# Minibinder against DnaJ: interface notes

The target is the molecular chaperone DnaJ from Xanthomonadaceae, possibly one domain of it.

Target sequence: MRPDERYPLTWPEGWPRTPPYRRQRSSFKVTPGVAMADLLEELRRLGARDVILSSNLMLRADGLPYARQPKHDDEGIAVYFRRKGVDMVLACDKYLRREENMRAISKTIEAIRGIERWGSSDMMERAFTGFVALPAPATSGWRDVLDPADPMASYRRLRSQHHPDRAGGCAEQFRRVQQAYEQWQEEVARG

Starting design, a 65-residue minibinder: QMTLRELRAELKKSMPELLRKLEAFHMGDGEDSSRSPDEAFEELQQAFDQFRRNVAKVQKALRAQ

Predicted starting complex, target first:
């Protein structure tokens, strides 16, 4: 499942997080601008569409990070994209700096493209098996979003609160609330 | 000197190794949690470099035919 917004960082399901104390500076010699350009070029060559770069970095309107950034404790990078109708993700938080994490992702894409060019379609499918974007866990269900004591009242309040047209609204939270409502209604219909 | 058939076989063998190093770097191998990111990335880079060398050898052999 793809995030709807580029900020804050939405870490992909099934991918481990690197504990902060294990994140290190790399031996890479790359600037943020070069790392971003290389990453975008590798995604283009891969045939990736509908690319979302998810991070804790401040972004320009064109989706690229500002050259100057406040320091953030978590400079991990997650890149969500669609390829041949499949939602995919590649992420890295092994390094302290955004450009280092982007470089690791760029090298991963380069390696995967090489496998695609020189391997069979079966080999390419195997290469991407672990990078399919997984849906957010739904096992919690609507009860984690709506108040079980009065789901309808809770739905109306939360829907109004998160409405995208409202100050403080959030499209992601609005959809989460709507999905919970639909799930609850299905449960009631079953009896 | 290796034949084209032998060079293609070496290239084919290097792909699973590259995939294994990609997975180890990103997901961990479960057995060696003491490895630094740079150590895991160096192994990935070495596997990728070997793959690229094998590609280059196949390309050279194809041009020589």
């Amino acid at each position: 499942m793809r995030p709807d917004e580029r900020y804050p960082l939405t870490w992909p399901e099934g991918w481990p997080r690197t504990p902060p104390y294990r994140r290190q500076r790399s031996s890479f010699k790359v600037t943020p601008g070069v790392a971003m350009a290389d990453l975008l070029e590798e995604l283009r060559r891969l045939g990736a569409r509908d690319v979302i770069l998810s991070s804790n970095l401040m972004l320009r309107a064109d989706g690229l990070p500002y050259a100057r950034q406040p320091k953030h404790d978590d400079e991990g990078i997650a890149v969500y994209f669609r390829r041949k109708g499949v939602d995919m993700v590649l992420a890295c938080d092994k390094y302290l700096r955004r450009e280092e994490n982007m470089r690791a992702i760029s090298k991963t894409i380069e390696a995967i493209r090489g496998i695609e060019r020189w391997g069979s379609s079966d080999m390419m499918e195997r290469a991407f098996t672990g990078f399919v974007a997984l849906p957010a866990p739904a096992t919690s269900g609507w009860r984690d979003v709506l108040d079980p004591a009065d789901p309808m009242a809770s739905y109306r309040r939360l829907r109004s609160q998160h409405h995208p047209d409202r100050a403080g609204g959030c499209a992601e939270q609005f959809r989460r609330v709507q999905q919970a409502y639909e799930q609850w209604q299905e449960e009631v219909a079953r009896g | 000197q290796m034949t084209l058939r032998e060079l293609r076989a070496e290239l084919k063998k290097s792909m699973p190794e590259l995939l294994r190093k990609l997975e180890a770097f990103h997901m961990g191998d479960g057995e060696d949690s003491s490895r630094s990111p740079d150590e895991a990335f160096e192994e990935l880079q070495q596997a990728f470099d070997q793959f690229r060398r094998n590609v280059a050898k196949v390309q050279k052999a194809l041009r020589a035919q």

Every structure and every change in binding described here is a model's prediction; none was measured in the lab.

## Helix 2's first turn and the F25 pocket

The first design carried P37→F + D38→L, two neighbours at the start of the binder's helix 2. In the template, the starting design, P37 packed against the target's Q24, K94 and Y95. D38 lay against S26, and its side chain hydrogen-bonded to the backbone of S27. The modelled interface deteriorated sharply, and the template stayed as it was. The model settled on no reliable placement for either new residue. Leucine cannot replace aspartate's side-chain hydrogen bond, which may be part of the reason.

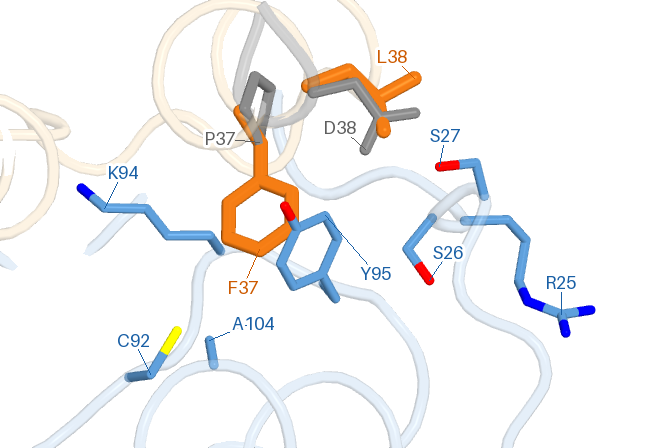
P37→F + D38→L laid onto the earlier design's pose, with the old side chains in gray, the new ones in orange and target residues R25, S26, S27, C92, K94, Y95 and A104 in blue. Throughout, dashed lines are the polar contacts of just the one model drawn; the text counts only contacts that most of the models share.

F25→I + D38→V came next. F25, on helix 1, had its ring among the target's C92, K94, Y95 and A104, while D38 held the S26 and S27 contacts already described. Again the modelled interface deteriorated sharply, so the template was kept. No trustworthy pose emerged from which to read new contacts. Isoleucine has no aromatic ring and valine cannot hydrogen-bond through its side chain, so either mutation could have contributed.

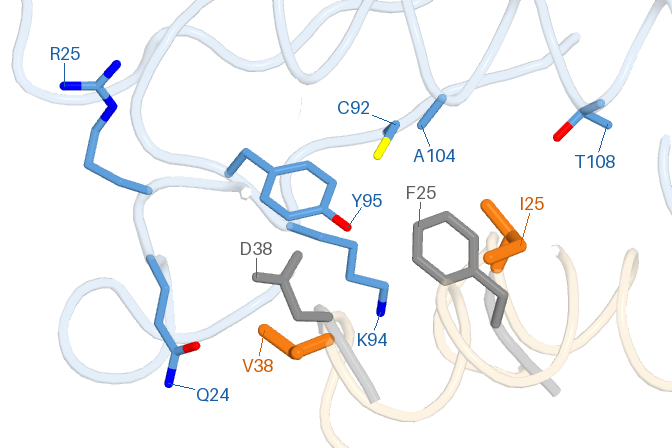
F25→I + D38→V laid onto the earlier design's pose, with target residues Q24, R25, C92, K94, Y95, A104 and T108.

The following design paired L19→Y with F25→M, both on helix 1. L19 packed on the target's A127, and F25 filled the same pocket as before. The modelled interface fell apart to a similar degree, and the template did not change. With the binder's placement uncertain, the new contacts cannot be described. Methionine is greasy but not aromatic, which perhaps suited the F25 site poorly; the share due to the bulkier Y19 is unknown.

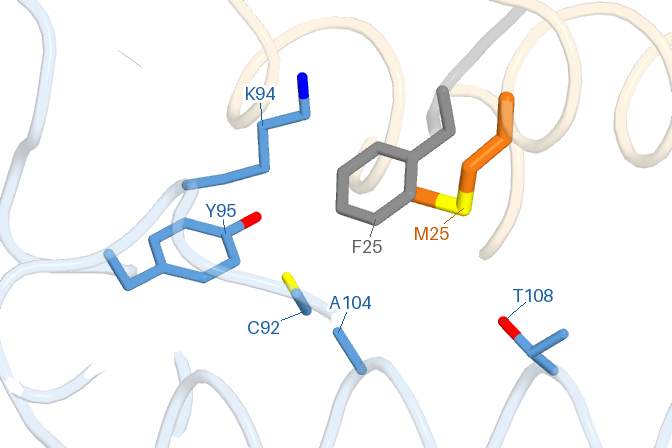
F25→M laid onto the earlier design's pose, with target residues C92, K94, Y95, A104 and T108.

F25→D + F41→K put a charge at each of two aromatic positions. F41, on helix 2, packed on the target's F28, A104 and K107, close to the F25 pocket. The modelled interface deteriorated sharply once more, leaving the template in place, and neither new side chain could be placed with confidence. A likely factor is charge: aspartate would sit poorly among greasy contacts, and a lysine at 41 would face the like charge of K107.

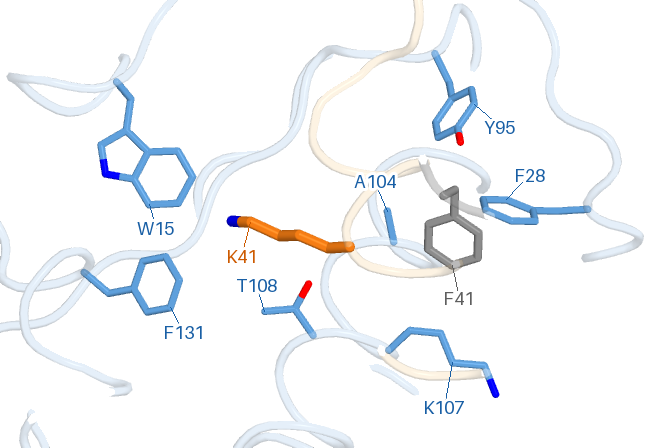
F41→K laid onto the earlier design's pose, with target residues W15, F28, Y95, A104, K107, T108 and F131.

## The W118 face of helix 2

L44→M + V55→A changed two helix 2 positions. L44 had no lasting contact with the target, whereas V55 packed on W118. Here the modelled interface improved, and this design became the template. M44 brushed K107 only lightly, and A55 still packed on W118. These contacts do not explain the gain, and the two mutations were not separated.

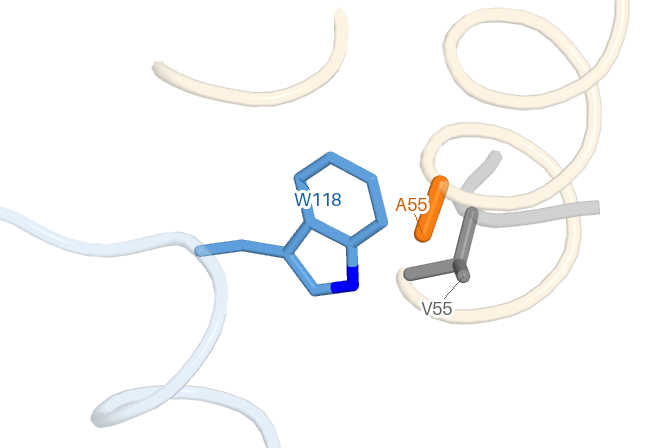
V55→A beside target residue W118.

R20→V + A55→I then tested a larger side chain at the same spot. R20, on helix 1, made only slight contact with the target's R126, and A55 lay on W118. The modelled interface deteriorated, and the template was retained. V20 lost the R126 contact, while I55 kept W118; the binder's M15 and F51 even gained contact with I115. Isoleucine's extra bulk may have fitted less well against W118, though R20→V could also have played a part.

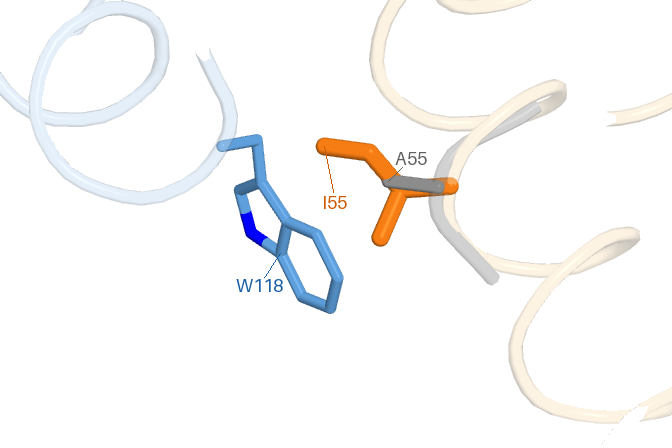
A55→I beside target residue W118.

## The W15 edge and the paired aromatics

L19→I + M27→K altered two helix 1 positions. In the template, L19 packed on the target's M123, R126 and A127, and M27 on its W15 and P16. The modelled interface held level, so the mutations were not carried forward. I19 exchanged M123 for I115, keeping R126 and A127. K27 stayed on W15 and P16 and added a side-chain hydrogen bond to the backbone of G130. Lysine's long chain can probably serve both greasy and polar neighbours.

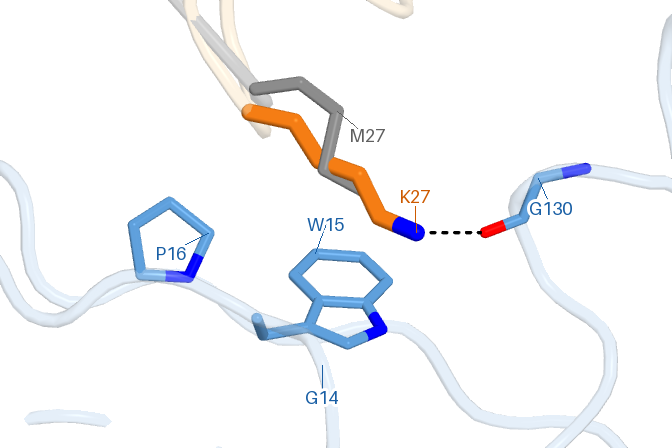
M27→K with target residues G14, W15, P16 and G130.

F25→Y + F41→Y added a hydroxyl to each of two rings: F25 against C92, K94, Y95 and A104, and F41 against F28, A104 and K107. The modelled interface deteriorated sharply, and the template stood. Y25 hydrogen-bonded to Y95 through its side chain and to K94 through its backbone, but no longer packed on C92 or Y95. Y41 lost A104, and the binder's D38 lost a hydrogen bond to Y95. The added polarity probably cost more packing than the new bonds repaid.

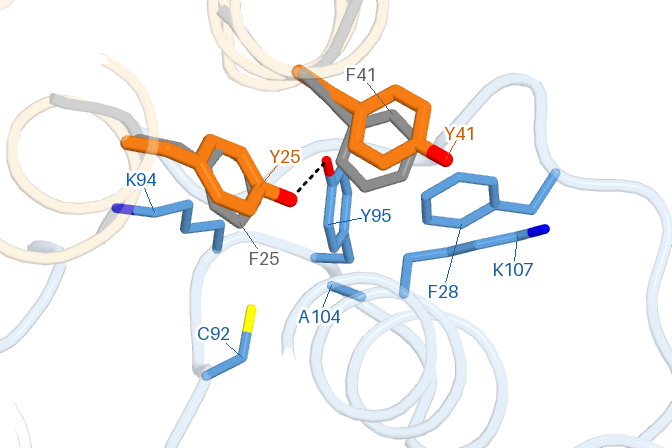
F25→Y + F41→Y with target residues F28, C92, K94, Y95, A104 and K107.

## From M123 to Q24

P16→E + L18→A returned to helix 1, where the binder's P16 packed on M123 and L18 packed on A111 and I115. The modelled interface deteriorated, and neither mutation was kept. E16 still packed on M123, but A18 had no steady contact with the target. Nearby, L22 lost A111, and F48 traded E110 for I115. Alanine is probably too short to replace leucine here, although this design alone cannot clear P16→E.

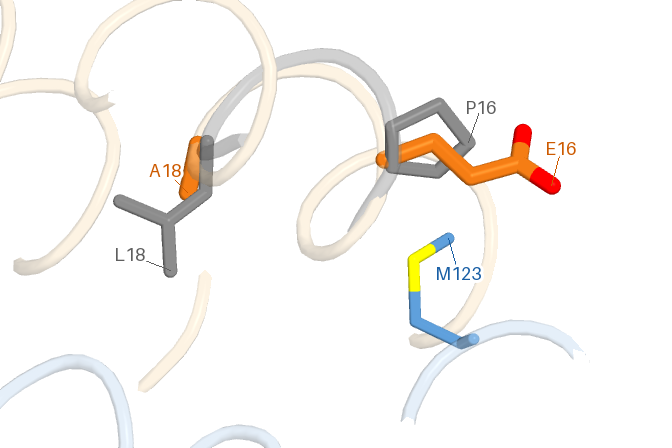
P16→E + L18→A, with the old binder laid onto the new pose and target residue M123 shown.

P16→E + D38→N joined the same helix 1 mutation to one at the start of helix 2. P16 again began on M123. D38 packed on S26, and its side chain hydrogen-bonded to S27, to the backbone of S27 and to Y95. The modelled interface improved, and the design became the new template. E16 only grazed M123 and R126. N38 left the serines, packing on Q24 and hydrogen-bonding through its side chain to Q24, Y95 and the backbone of R25, while its own backbone bonded to Q24. Asparagine is polar without being charged, which may suit this site, but the credit remains shared with P16→E.

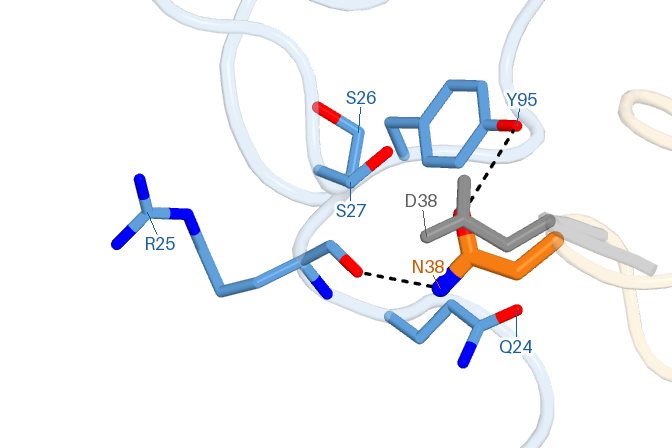
D38→N with target residues Q24, R25, S26, S27 and Y95.

## W15, W118 and the interhelical loop

H26→F + A55→G affected both helices. H26 packed on W15, T108 and F131, and its side chain hydrogen-bonded to T108 and the backbone of A91; A55 packed on W118. The modelled interface deteriorated, and the template remained. F26 packed on W15, A91, T108 and F131 but made neither hydrogen bond, as expected of a side chain without polar groups. G55 scarcely reached W118. Either loss could have weakened the predicted binding.

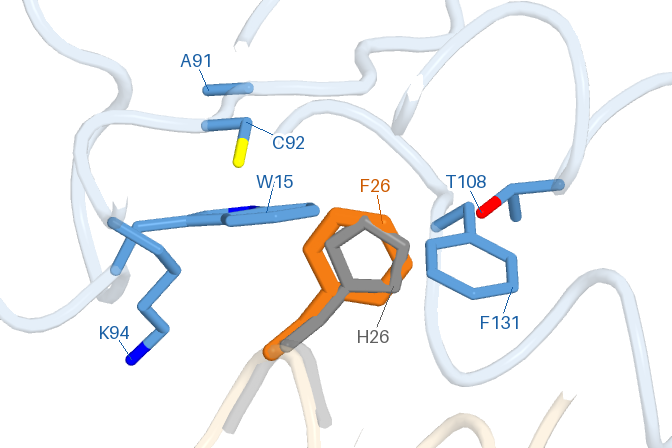
H26→F with target residues W15, A91, C92, K94, T108 and F131.

M15→T + M27→R shortened one helix 1 side chain and charged another. M15 packed on W118, G119 and M123, and M27 on the target's W15, P16 and F131. The modelled interface was essentially unchanged, so the template was too. T15 moved to I115 and M123. R27 kept W15, lost P16 and F131, and hydrogen-bonded through its side chain to the backbone of G130. That polar contact may have offset some of the lost packing.

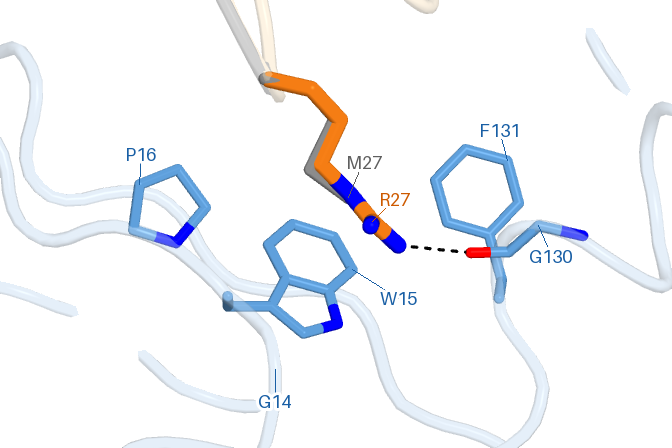
M27→R with target residues G14, W15, P16, G130 and F131.

M15→T + G30→V combined the same threonine with a mutation in the loop between the helices, where G30 had no steady target contact. No clear change appeared in the modelled interface, and the template carried on. T15 again packed on I115 and M123, while V30 reached S160 and H163. The binder's R20 gained D165, and E23 gained P164 and the backbone of A171, but V58 lost W118. The contacts give no simple reason why the balance came out even.

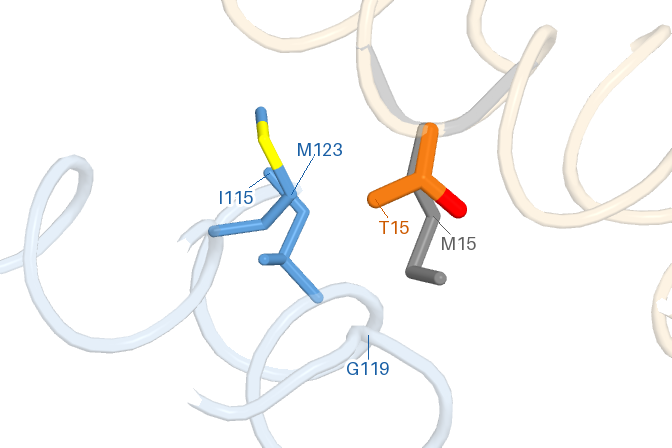
M15→T, with the old binder laid onto the new pose and target residues I115, G119 and M123 shown.

S36→Y + P37→N lay where the loop meets helix 2. S36 made slight contact with Q24, and P37 packed on Q24, K94 and Y95. The modelled interface deteriorated sharply, and the template was left alone. Neither new residue had a dependable position. Asparagine is more polar than proline and may have been a poor match for P37's packing site, but S36→Y cannot be ruled out.

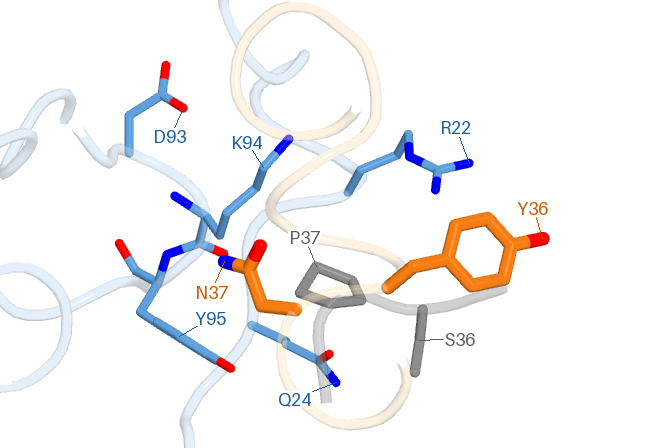
P37→N + S36→Y laid onto the earlier design's pose, with target residues R22, Q24, D93, K94 and Y95.

G30→V + Q45→M pairs the loop valine with a greasier helix 2 residue. G30 had no settled partner, and Q45 only skimmed K107. The modelled interface stayed about where it was, and the template was not replaced. V30 now packed on the target's P16, T18 and P19, with a backbone hydrogen bond to R22, and M45 packed on K107. The extra contacts brought no predicted gain, and they do not show why.

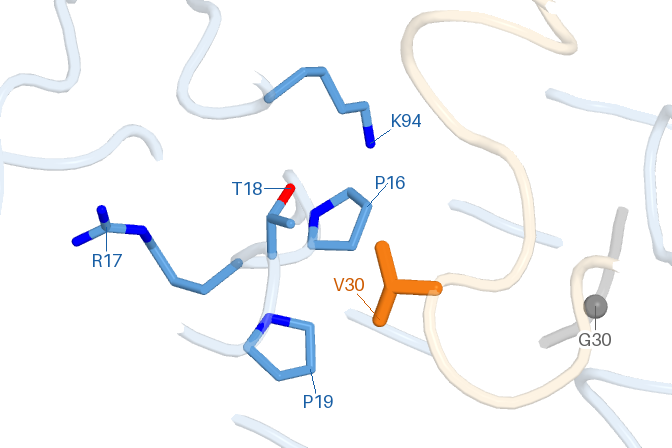
G30→V, with the old binder laid onto the new pose and target residues P16, R17, T18, P19 and K94 shown.

## The Q24 and E110 contacts

E16→Q + P37→V modified a position from each helix. E16 lightly touched M123 and R126, and P37 packed on Q24, K94 and Y95. The modelled interface was much the same, and the template was kept. Q16 packed on M123. V37 preserved all three of proline's contacts and added a backbone hydrogen bond to Q24, though F25 lost Y95. Valine, like proline, is compact and greasy, which probably explains the preserved packing.

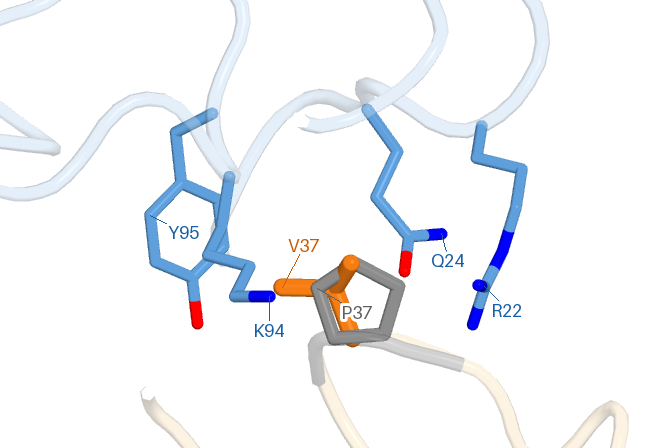
P37→V with target residues R22, Q24, K94 and Y95.

S36→N + F48→H substituted a loop residue and a helix 2 aromatic. S36 barely met Q24, and F48 packed on E110 and A111. The modelled interface neither gained nor lost noticeably, and the template stayed. N36 touched Q24 as lightly as before, and H48 kept both E110 and A111. Elsewhere, R35 lost its backbone hydrogen bond to R22, and N38 lost its backbone bond to Q24 and its packing there. Histidine is also aromatic, which may be why the F48 contacts survived.

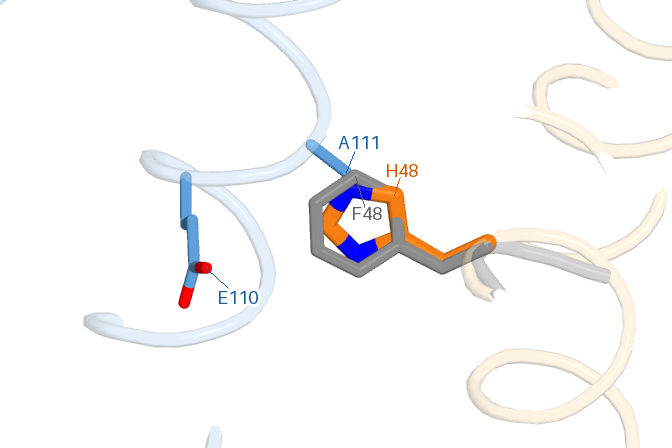
F48→H with target residues E110 and A111.

## The final design and what this target wants

The best design carried P16→E, D38→N, L44→M and V55→A, and its modelled interface was better than that of the starting design.

Final design: QMTLRELRAELKKSMEELLRKLEAFHMGDGEDSSRSPNEAFEEMQQAFDQFRRNAAKVQKALRAQ

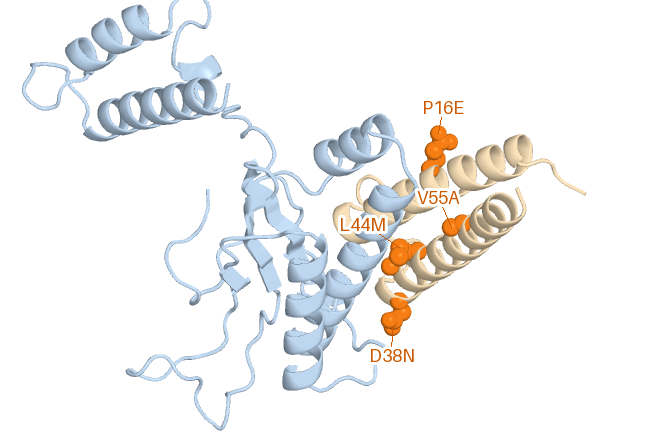
The whole final complex, with the target in pale blue, the binder in pale orange and the side chains that differ from the start as orange spheres.

The predictions favor keeping phenylalanine at 25 and 41, beside C92, K94, Y95, A104, F28 and K107. Every design that changed F25 deteriorated sharply, including the tyrosine version, although each contained a second mutation. F41 was changed only alongside F25, so its own importance is less certain.

At 38, a polar side chain that can hydrogen-bond near Q24, R25 and Y95 looks best. Asparagine appeared in an improved design, and the greasy replacements in sharply worse ones, always with partners. Position 37 seems to want something compact and greasy: proline and valine held up, while designs with phenylalanine or asparagine did not.

Against W118, small alanine at 55 is the choice to keep; designs with isoleucine or glycine there were worse. Leucine at 18 is a sensible way to cover A111 and I115, and histidine at 26 to pair packing with hydrogen bonds to T108 and A91, though each rests on one paired test.

Other positions appear more forgiving. M27 accepted lysine or arginine near W15 and G130, M15 accepted threonine, and F48 accepted histidine, all without a clear predicted change. L11, L22 and F51 also pack on the target in the final model but were never varied, so their importance remains open. Above all, avoid charge or added polarity in the F25 pocket, and do not assume that more contacts mean stronger predicted binding: valine at 30 gained several with no benefit.